The target is a DUF4258 domain-containing protein from an unclassified member of the Desulfobacteraceae.

Target sequence: MHIISDESNPPWKIWEEYERITIGSREYAKVGKRLYTRHTVERTYPAIMGGRSIAPGFIEDAIRTGTTRKVTVNGVERTIHTSGTVQVITEQDGNIVVTVNPFSGGQLK

Starting binder sequence: MKIVLEAKSKEELKELLKEIKEKIEKNEEVKFGNPVAWKPKPDYKGPLAVSVGQRGDGIWAAYIYPFDSKSKSVDKETFLKAIEEIEKKL

Here is the predicted structure of the unmutated complex.
């Protein structure tokens, strides 16, 4: 049995509360050492807010330890990280989190 | 307050949740090393964000975060509801 302190976990906030950065024409939230699209942040929200209840900790786990597969979408290379409960799609090998989906067998109940 | 619970199995996570719920109902401090996971000193009454599932290393995890990122603790009823929500998802 382990408790992980929140100092070691990415923060879980609403879009408006994250520090944000604009790169080109796109705005991202700084979440831990990653950049999240607004779409990704909204997927983390509780179901009552229209999200999928996916804590950033699951996203970070998938990026660090998940199995990976590379694909090209509209000329941009993306990495699909598959781990336990989630499938996470990133650009720049995990730097930019484009979206996240529940993964079969580990779907959040 | 931001809590991550980890267990090697779904059954172990359920047992941990039951133990935590019992302590909270008795107004007992819930402490797993440092920092303390919960104290009966509420400063937040809104909903908690909860997430539970299995990570890629096989570990079952439950994340419990206040919706207000500034809060350090919640009242008993709010925390118990969050625990019960996680139990329903397991």
């Amino acid at each position: 049995m382990h408790i992980i302190s929140d100092e070691s976990n990415p923060p879980w906030k609403i879009w408006e509360e994250y520090e944000r950065i604009t790169i080109g024409s796109r705005e991202y939230a700084k979440v831990g050492k990653r950049l999240y699209t607004r779409h990704t942040v909204e997927r983390t929200y509780p179901a009552i807010m229209g999200g999928r209840s996916i804590a950033p900790g699951f996203i970070e786990d998938a990026i660090r330890t998940g199995t990976t597969r590379k694909v090209t979408v509209n000329g941009v290379e993306r990495t699909i990280h598959t781990s336990g409960t989630v499938q996470v799609i990133t650009e720049q090998d995990g730097n930019i989190v484009v979206t996240v989906n529940p993964f079969s067998g580990g779907q959040l109940k | 307050m931001k809590i991550v619970l980890e267990a090697k199995s779904k059954e172990e996570l359920k047992e941990l949740l039951k133990e935590i719920k019992e302590k909270i109902e008795k107004n007992e401090e819930v402490k797993f090393g440092n920092p303390v996971a919960w104290k009966p000193k509420p400063d937040y009454k809104g909903p908690l964000a909860v997430s539970v599932g299995q990570r890629g290393d096989g570990i079952w995890a439950a994340y419990i975060y206040p919706f207000d990122s500034k809060s350090k603790s919640v009242d008993k009823e709010t925390f118990l509801k969050a625990i019960e929500e996680i139990e329903k998802k397991l």

All structures and effects described here were computed from models of the interface; none was measured by experiment.

The first design carries two loop substitutions, K2Q and F67M. Together they are predicted to leave the hold of the binder on the target tighter than in the starting design. K2 lies against the target's D6; Q2 instead forms a side-chain H-bond to the backbone of the target's P10. F67 packs on I14, P46 and M49 of the target, and M67 keeps P46 and M49 but gives up I14. A plausible reading is that a neutral, polar side chain suits the exposed backbone near P10, while methionine is still greasy enough for the patch at P46. The two changes were made together, so neither can claim the gain. Q2 and M67 are both carried forward.

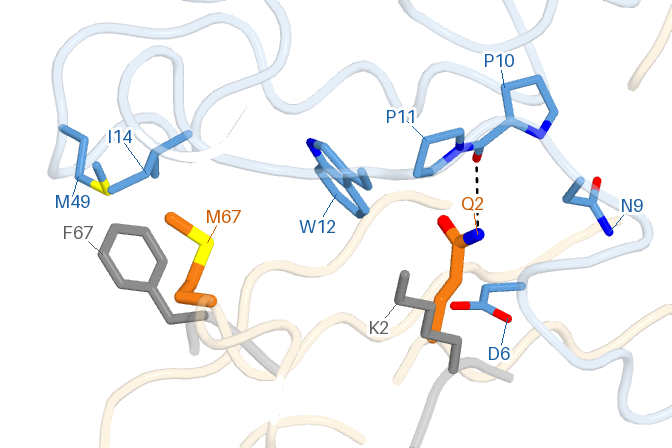
K2Q and F67M near the target's D6, N9, P10, P11, W12, I14 and M49, with the old side chains in gray, the new ones in orange and the target's residues in blue. The close-ups each come from a single predicted structure, whose polar contacts are dashed; the description keeps to bonds found in a majority of the models.

The next design reverses one of those changes with Q2K and adds L90K at the end of the chain. With both introduced, the predicted affinity of the binder for the target falls. K2 now forms a side-chain H-bond to the backbone of the target's N9 rather than P10. K90 packs on the target's Q107, where L90 had no steady contact, and the binder's K10 and L13 also gain contacts around Q107 and L108. On paper the interface has grown, so the contacts do not explain the loss. The best design so far keeps Q2 and L90.

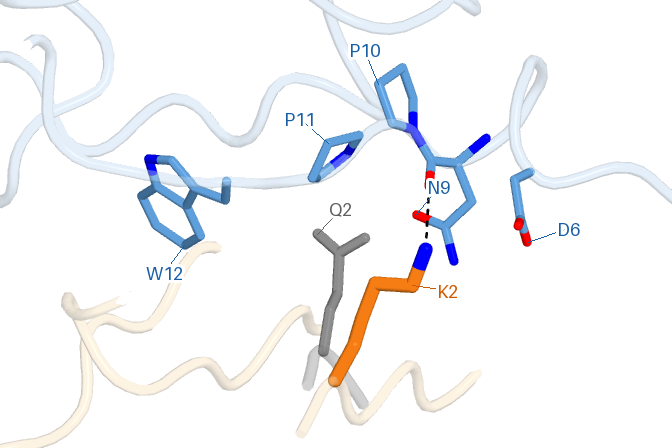
Q2K near the target's D6, N9, P10, P11 and W12.

V4N and S69M come next, the first in an edge strand and the second in a loop. Predicted affinity for the target after these substitutions is greatly reduced, and the model no longer settles on a reliable binding pose. In the best design so far, V4 pairs with the target's I4 through a backbone-backbone H-bond, and its side chain packs on I4 and N9. S69 only grazes K13 and E17. Asparagine is polar where valine offered a greasy surface to I4, which may be part of the trouble, but S69M was present too and the two effects cannot be separated. Neither change is kept.

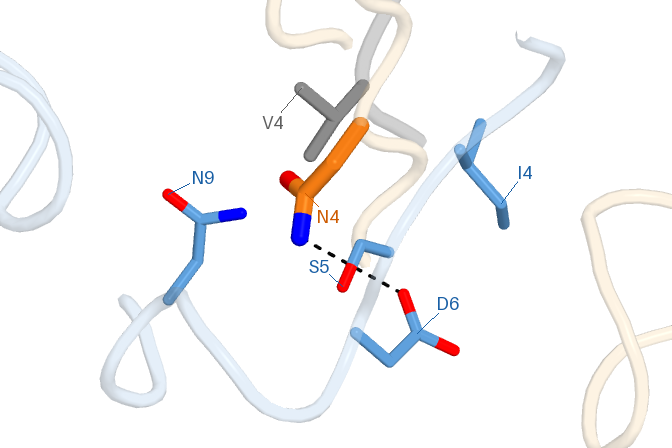
V4N near the target's I4, S5, D6 and N9.

Two neighbors in the second strand change in the following design, Q54P and R55A. The pair is predicted to weaken affinity for the target severely. Q54 makes a backbone-backbone H-bond with the target's T85; P54 still packs on T85, but that H-bond is gone. R55 packs on F58 and D61, whereas A55 only brushes D61 and S83. Proline's ring closes onto its own backbone and fits poorly into strand pairing, and alanine has neither the reach nor the positive charge that arginine brings to acidic D61. Either loss could matter, and the design does not say which weighs more. Q54 and R55 stay.

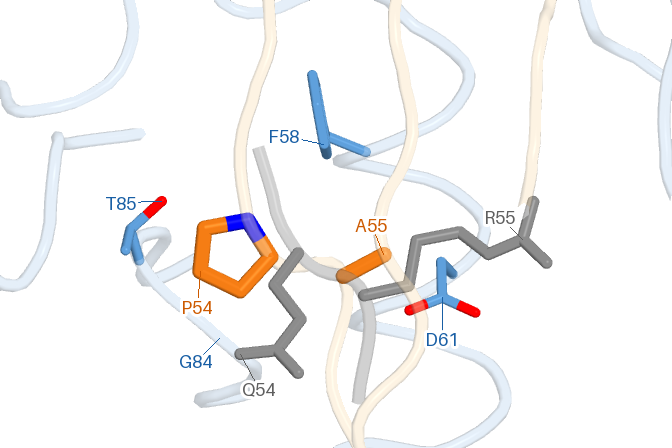
Q54P and R55A near the target's F58, D61, G84 and T85.

R55 changes again in the next design, this time as R55I, alongside I3N in the first strand. Engineered into the best design so far, the two substitutions are predicted to loosen binding to the target by a wide margin. I55 still packs on the target's F58 and D61, so contact alone is not what R55 supplies; its positive charge beside D61 is the likelier difference. The binder's I3 had no steady contact with the target, and N3 only touches N9. The whole pose also shifts, and Q2 loses its H-bond to the backbone of P10, so I3N may share the blame. Both substitutions are dropped.

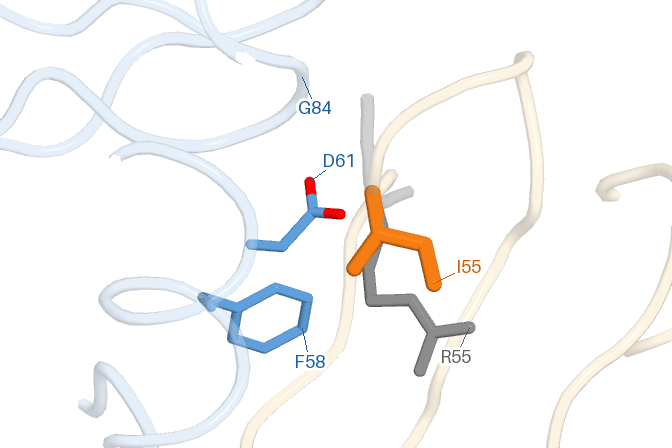
R55I near the target's F58, D61 and G84.

The next design combines F32Y, in a loop, with G53W, in the second strand. The binder with this pair is predicted to be a much weaker hit than the best design so far, and its modelled pose is unreliable. F32 packs on the target's I3, while G53 lies lightly against F58 and T85. Tryptophan is far bulkier than glycine, so crowding at position 53 is a reasonable suspicion, though without a dependable pose it remains one. F32Y adds only a hydroxyl, but its share is unknown. F32 and G53 are retained.

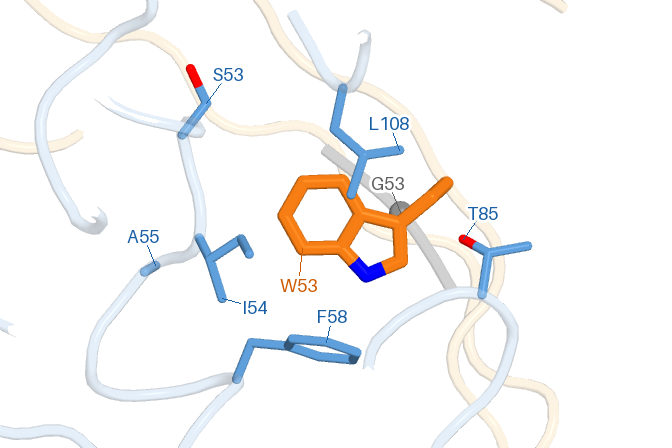
G53W near the target's S53, I54, A55, F58, T85 and L108.

S51F and G56R follow, one in the second strand and the other in the loop just after it. Together they are predicted to leave the hold of the binder on the target far looser, again without a trustworthy pose. S51 packs on the target's W12, A55 and F58, and its side chain forms H-bonds to the backbone of S53 and A55. Phenylalanine has no hydroxyl with which to make those H-bonds, and it is much larger. G56 uses its own backbone to H-bond to D61 and S83, and a long arginine there may disturb that close approach. The damage cannot be divided between the two, and neither goes forward.

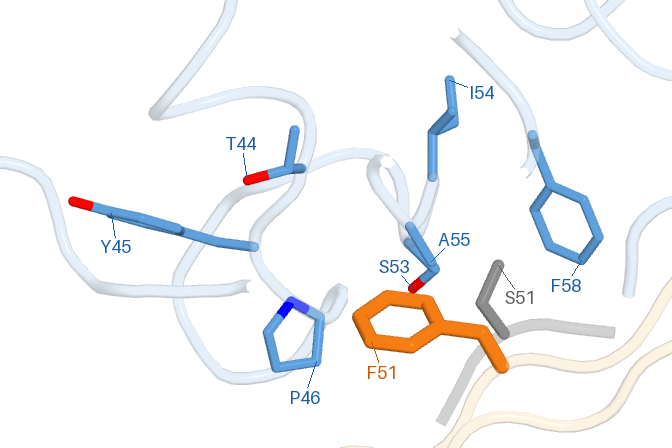
S51F near the target's T44, Y45, P46, S53, I54, A55 and F58.

G56 is changed once more in the next design, now as G56P, together with a second appearance of F32Y. With these introduced, the affinity of the binder for the target is predicted to fall steeply, and no dependable pose emerges. The contacts at stake are F32 against the target's I3 and the backbone H-bonds from G56 to D61 and S83. Proline is rigid and has less backbone H-bonding capacity than glycine, which may make it a poor substitute here. Since F32Y has now appeared in two failing pairs, it is under suspicion as well, but it has never been tried alone. The best design so far is unchanged.

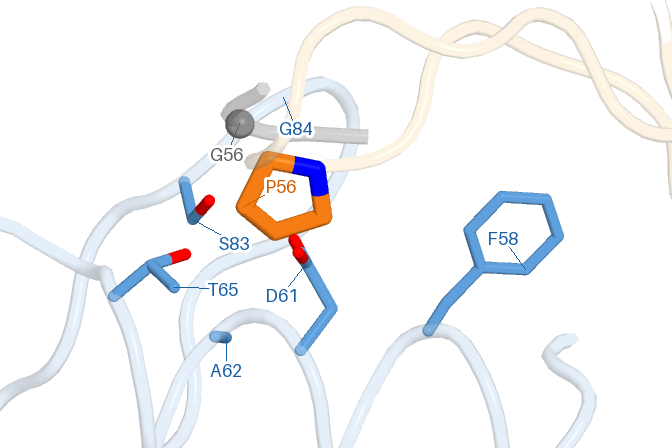
G56P, laid onto the earlier design's pose, near the target's F58, D61, A62, T65, S83 and G84.

A61K, in the third strand, is paired with D68N, in a nearby loop. Predicted affinity for the target after these substitutions is improved. A61 merely packs on the target's F58. K61 keeps that contact, forms an H-bond to N9 and makes a salt bridge with D61. D68 sat near the target's E17, acid facing acid, and N68 removes that clash of charge without making a steady contact of its own. There are costs: R55 no longer packs on F58, and G56 gives up its backbone H-bond to D61. The new opposite-charge pairing at D61 probably helps outweigh them, though D68N may contribute too. K61 and N68 both enter the best design so far.

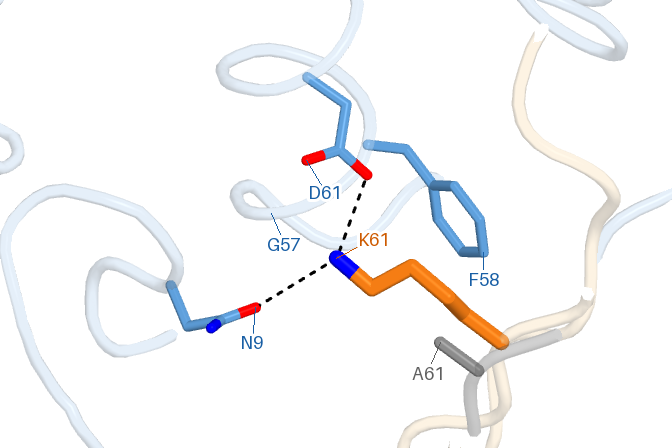
A61K near the target's N9, G57, F58 and D61.

V52N, in the second strand, and Y65E, in the third, are tried next. The pair is predicted to weaken affinity for the target. N52, like V52, only skims the target's F58. Y65 packs on W12, and E65 still does so while adding a side-chain H-bond to W12's backbone. Even so, glutamate replaces an aromatic ring with a charged chain, which may be a poor exchange beside tryptophan. Q2 also loses its H-bond to the backbone of N9. V52 and Y65 remain in place.

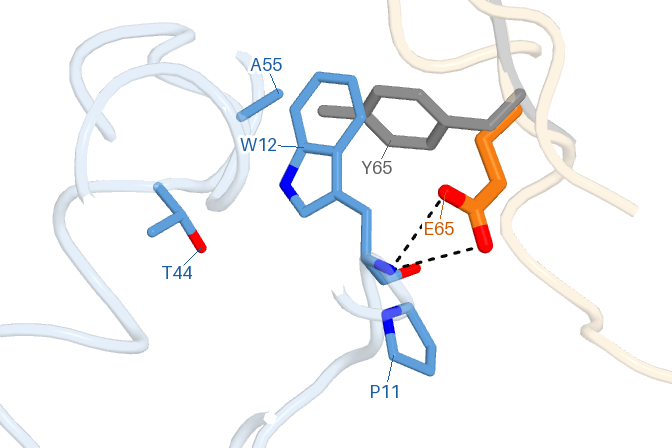
Y65E near the target's P11, W12, T44 and A55.

Position 52 returns as V52A, joined by P66V in a loop. Engineered into the best design so far, these mutations are predicted to loosen binding to the target. A52 lightly touches the target's F58, Q107 and L108, and V66 loses the slight touch that P66 had on W12. Meanwhile the binder's S51 and Y63 gain packing on W12, and Y65 gains an H-bond to its backbone. The added contacts point the opposite way from the prediction, so they do not account for it. Neither substitution is kept.

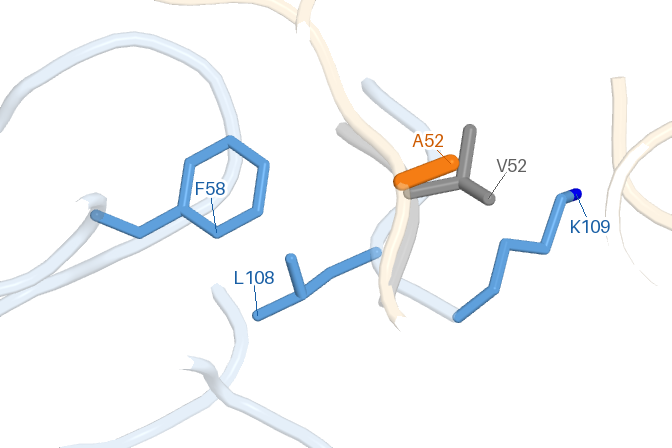
V52A near the target's F58, L108 and K109.

V50I, in the second strand, comes with E85L, in the second helix. The binder with both is predicted to be a comparable hit to the best design so far. V50 grazes the target's S53, and I50 grazes S53 and W12. Position 85 has no steady contact with the target before or after. Small changes at the margin of the interface plausibly have little to act on. The best design so far keeps V50 and E85.

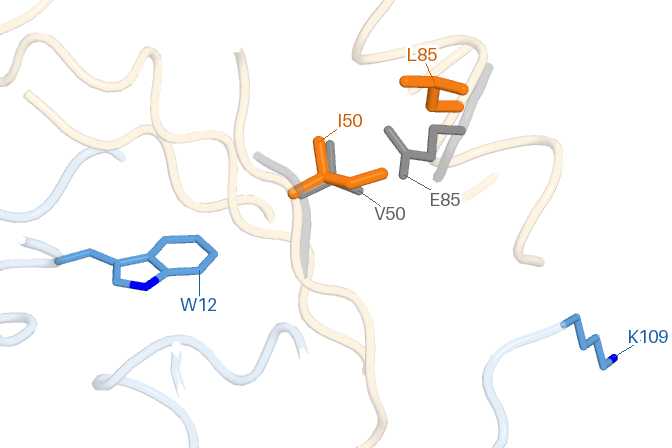
V50I and E85L near the target's W12 and K109.

L16A, in the first helix, is combined with V36I, in a loop. The hold of the binder on the target is predicted to stay as it was. L16 packs on the target's M1, and so does the smaller A16. Neither V36 nor I36 makes a steady contact. The model therefore shows no sign that leucine's extra bulk is needed against M1. With no gain to carry forward, L16 and V36 stay.

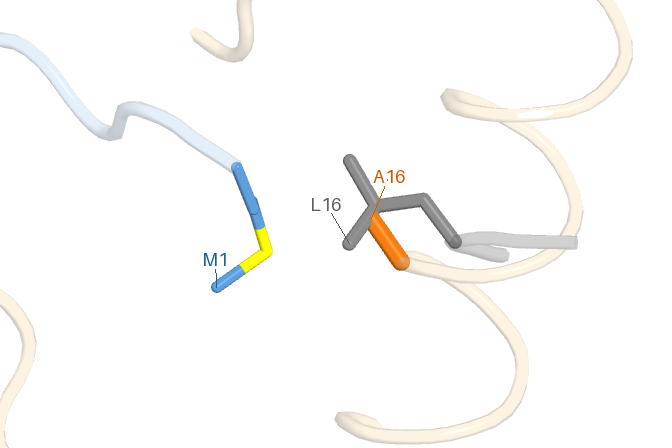
L16A near the target's M1.

V36Y and Y63L follow, the latter in the third strand. With both introduced, predicted affinity for the target falls sharply. Y36 gains packing on the target's I3. Y63, by contrast, forms an H-bond to N9 and packs on A55, G57 and F58, while L63 retains only F58. The binder's S51 also loses its H-bond to the backbone of A55. Leucine is greasy but has neither a ring nor a hydroxyl, so it cannot do both of tyrosine's jobs; that is the likelier cause, though V36Y is not cleared. Both changes are set aside.

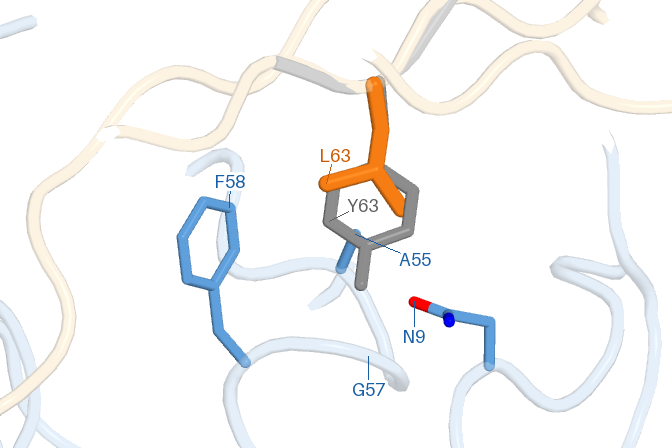
Y63L near the target's N9, A55, G57 and F58.

Two substitutions in the second helix come next, T78S and K89L. Predicted affinity for the target after them is improved. Position 78 has no steady contact with the target either way. K89 only brushes L108, and L89 brushes L108 and K109. Leucine may suit greasy L108 better, and it takes a positive charge away from the neighborhood of K109. Yet these touches are faint, and M67 loses its packing on M49, so the contacts explain the gain only weakly. S78 and L89 are carried forward.

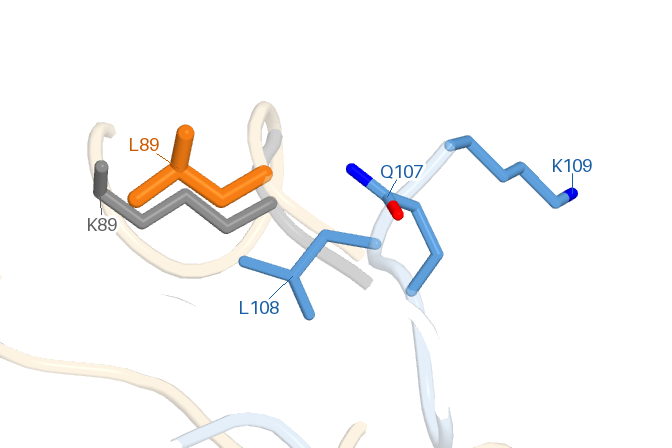
K89L near the target's Q107, L108 and K109.

R55T and Y63W revisit two familiar positions at once. The pair is predicted to weaken affinity for the target severely. T55 still packs on the target's D61 but lacks arginine's positive charge. W63 covers the same N9, A55, G57 and F58 as Y63, yet the H-bond to N9 disappears. A large aromatic ring is thus apparently not enough at position 63, and the missing hydroxyl is a likely reason, with the lost charge at 55 as another. R55 and Y63 are retained.

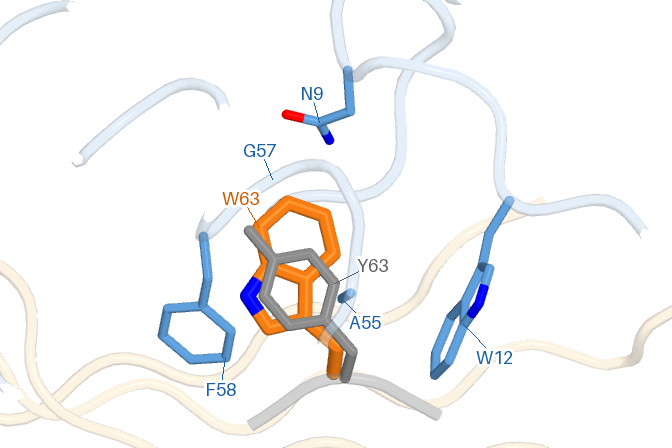
Y63W near the target's N9, W12, A55, G57 and F58.

Q2V and Y65F are introduced together. Engineered into the best design so far, they are predicted to loosen binding to the target. Q2 forms side-chain H-bonds to the backbone of N9 and P10; V2 only touches H2, I3, P10 and W12. F65 still packs on W12, as Y65 does. Valine cannot form Q2's side-chain H-bonds, which may explain the loss, though removing the hydroxyl at position 65 could also contribute. Neither substitution is adopted.

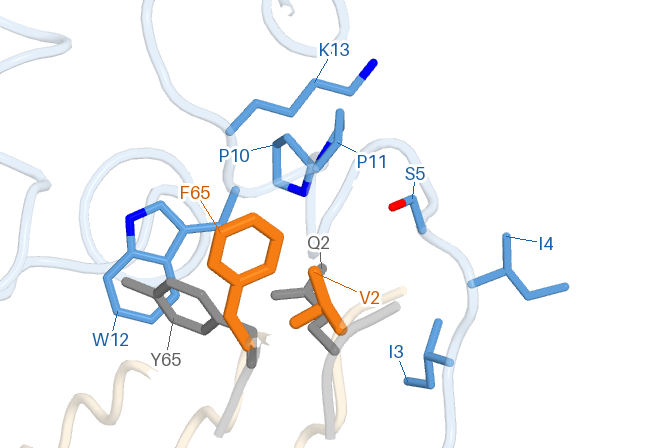
Q2V and Y65F near the target's I3, I4, S5, P10, P11, W12 and K13.

The best design overall is therefore the one that carries K2Q, F67M, A61K, D68N, T78S and K89L. It is predicted to bind far more strongly than the starting design.

Final binder sequence: MQIVLEAKSKEELKELLKEIKEKIEKNEEVKFGNPVAWKPKPDYKGPLAVSVGQRGDGIWKAYIYPMNSKSKSVDKESFLKAIEEIEKLL

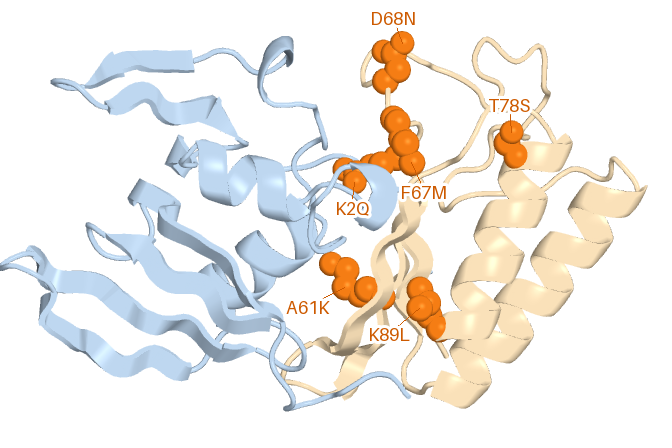
The whole complex of the final design, with the target in pale blue, the binder in pale orange and the side chains that differ from the start shown as orange spheres.

For this target, the predictions favor a binder that answers a mixed surface, part greasy, part acidic and part exposed backbone. At position 63 they favor tyrosine, which combines packing on A55, G57 and F58 with an H-bond to N9; leucine and tryptophan both appear in much weaker designs. Around the target's D61 they favor positive charge, from R55 and K61. Every design that replaces R55 does far worse, though always with a second change present.

At position 2, a neutral polar side chain that can H-bond to the backbone of N9 and P10 looks best, since lysine and valine both accompany losses. Position 65 appears to want tyrosine against W12, and position 67 accepts methionine against P46. S51, small and able to H-bond to the backbone of S53 and A55, is best left alone, as are V4 and Q54, whose backbones pair with I4 and T85.

The predictions also advise against bulk or proline at G56, and they cast doubt on tryptophan at G53 and tyrosine at F32, though none of these was tested alone. Acidic side chains near E17 are best avoided. Positions with little or no contact, such as 50 and 85, seem to offer little either way, but the gain seen with T78S and K89L is a reminder that faint contacts do not always foretell the result.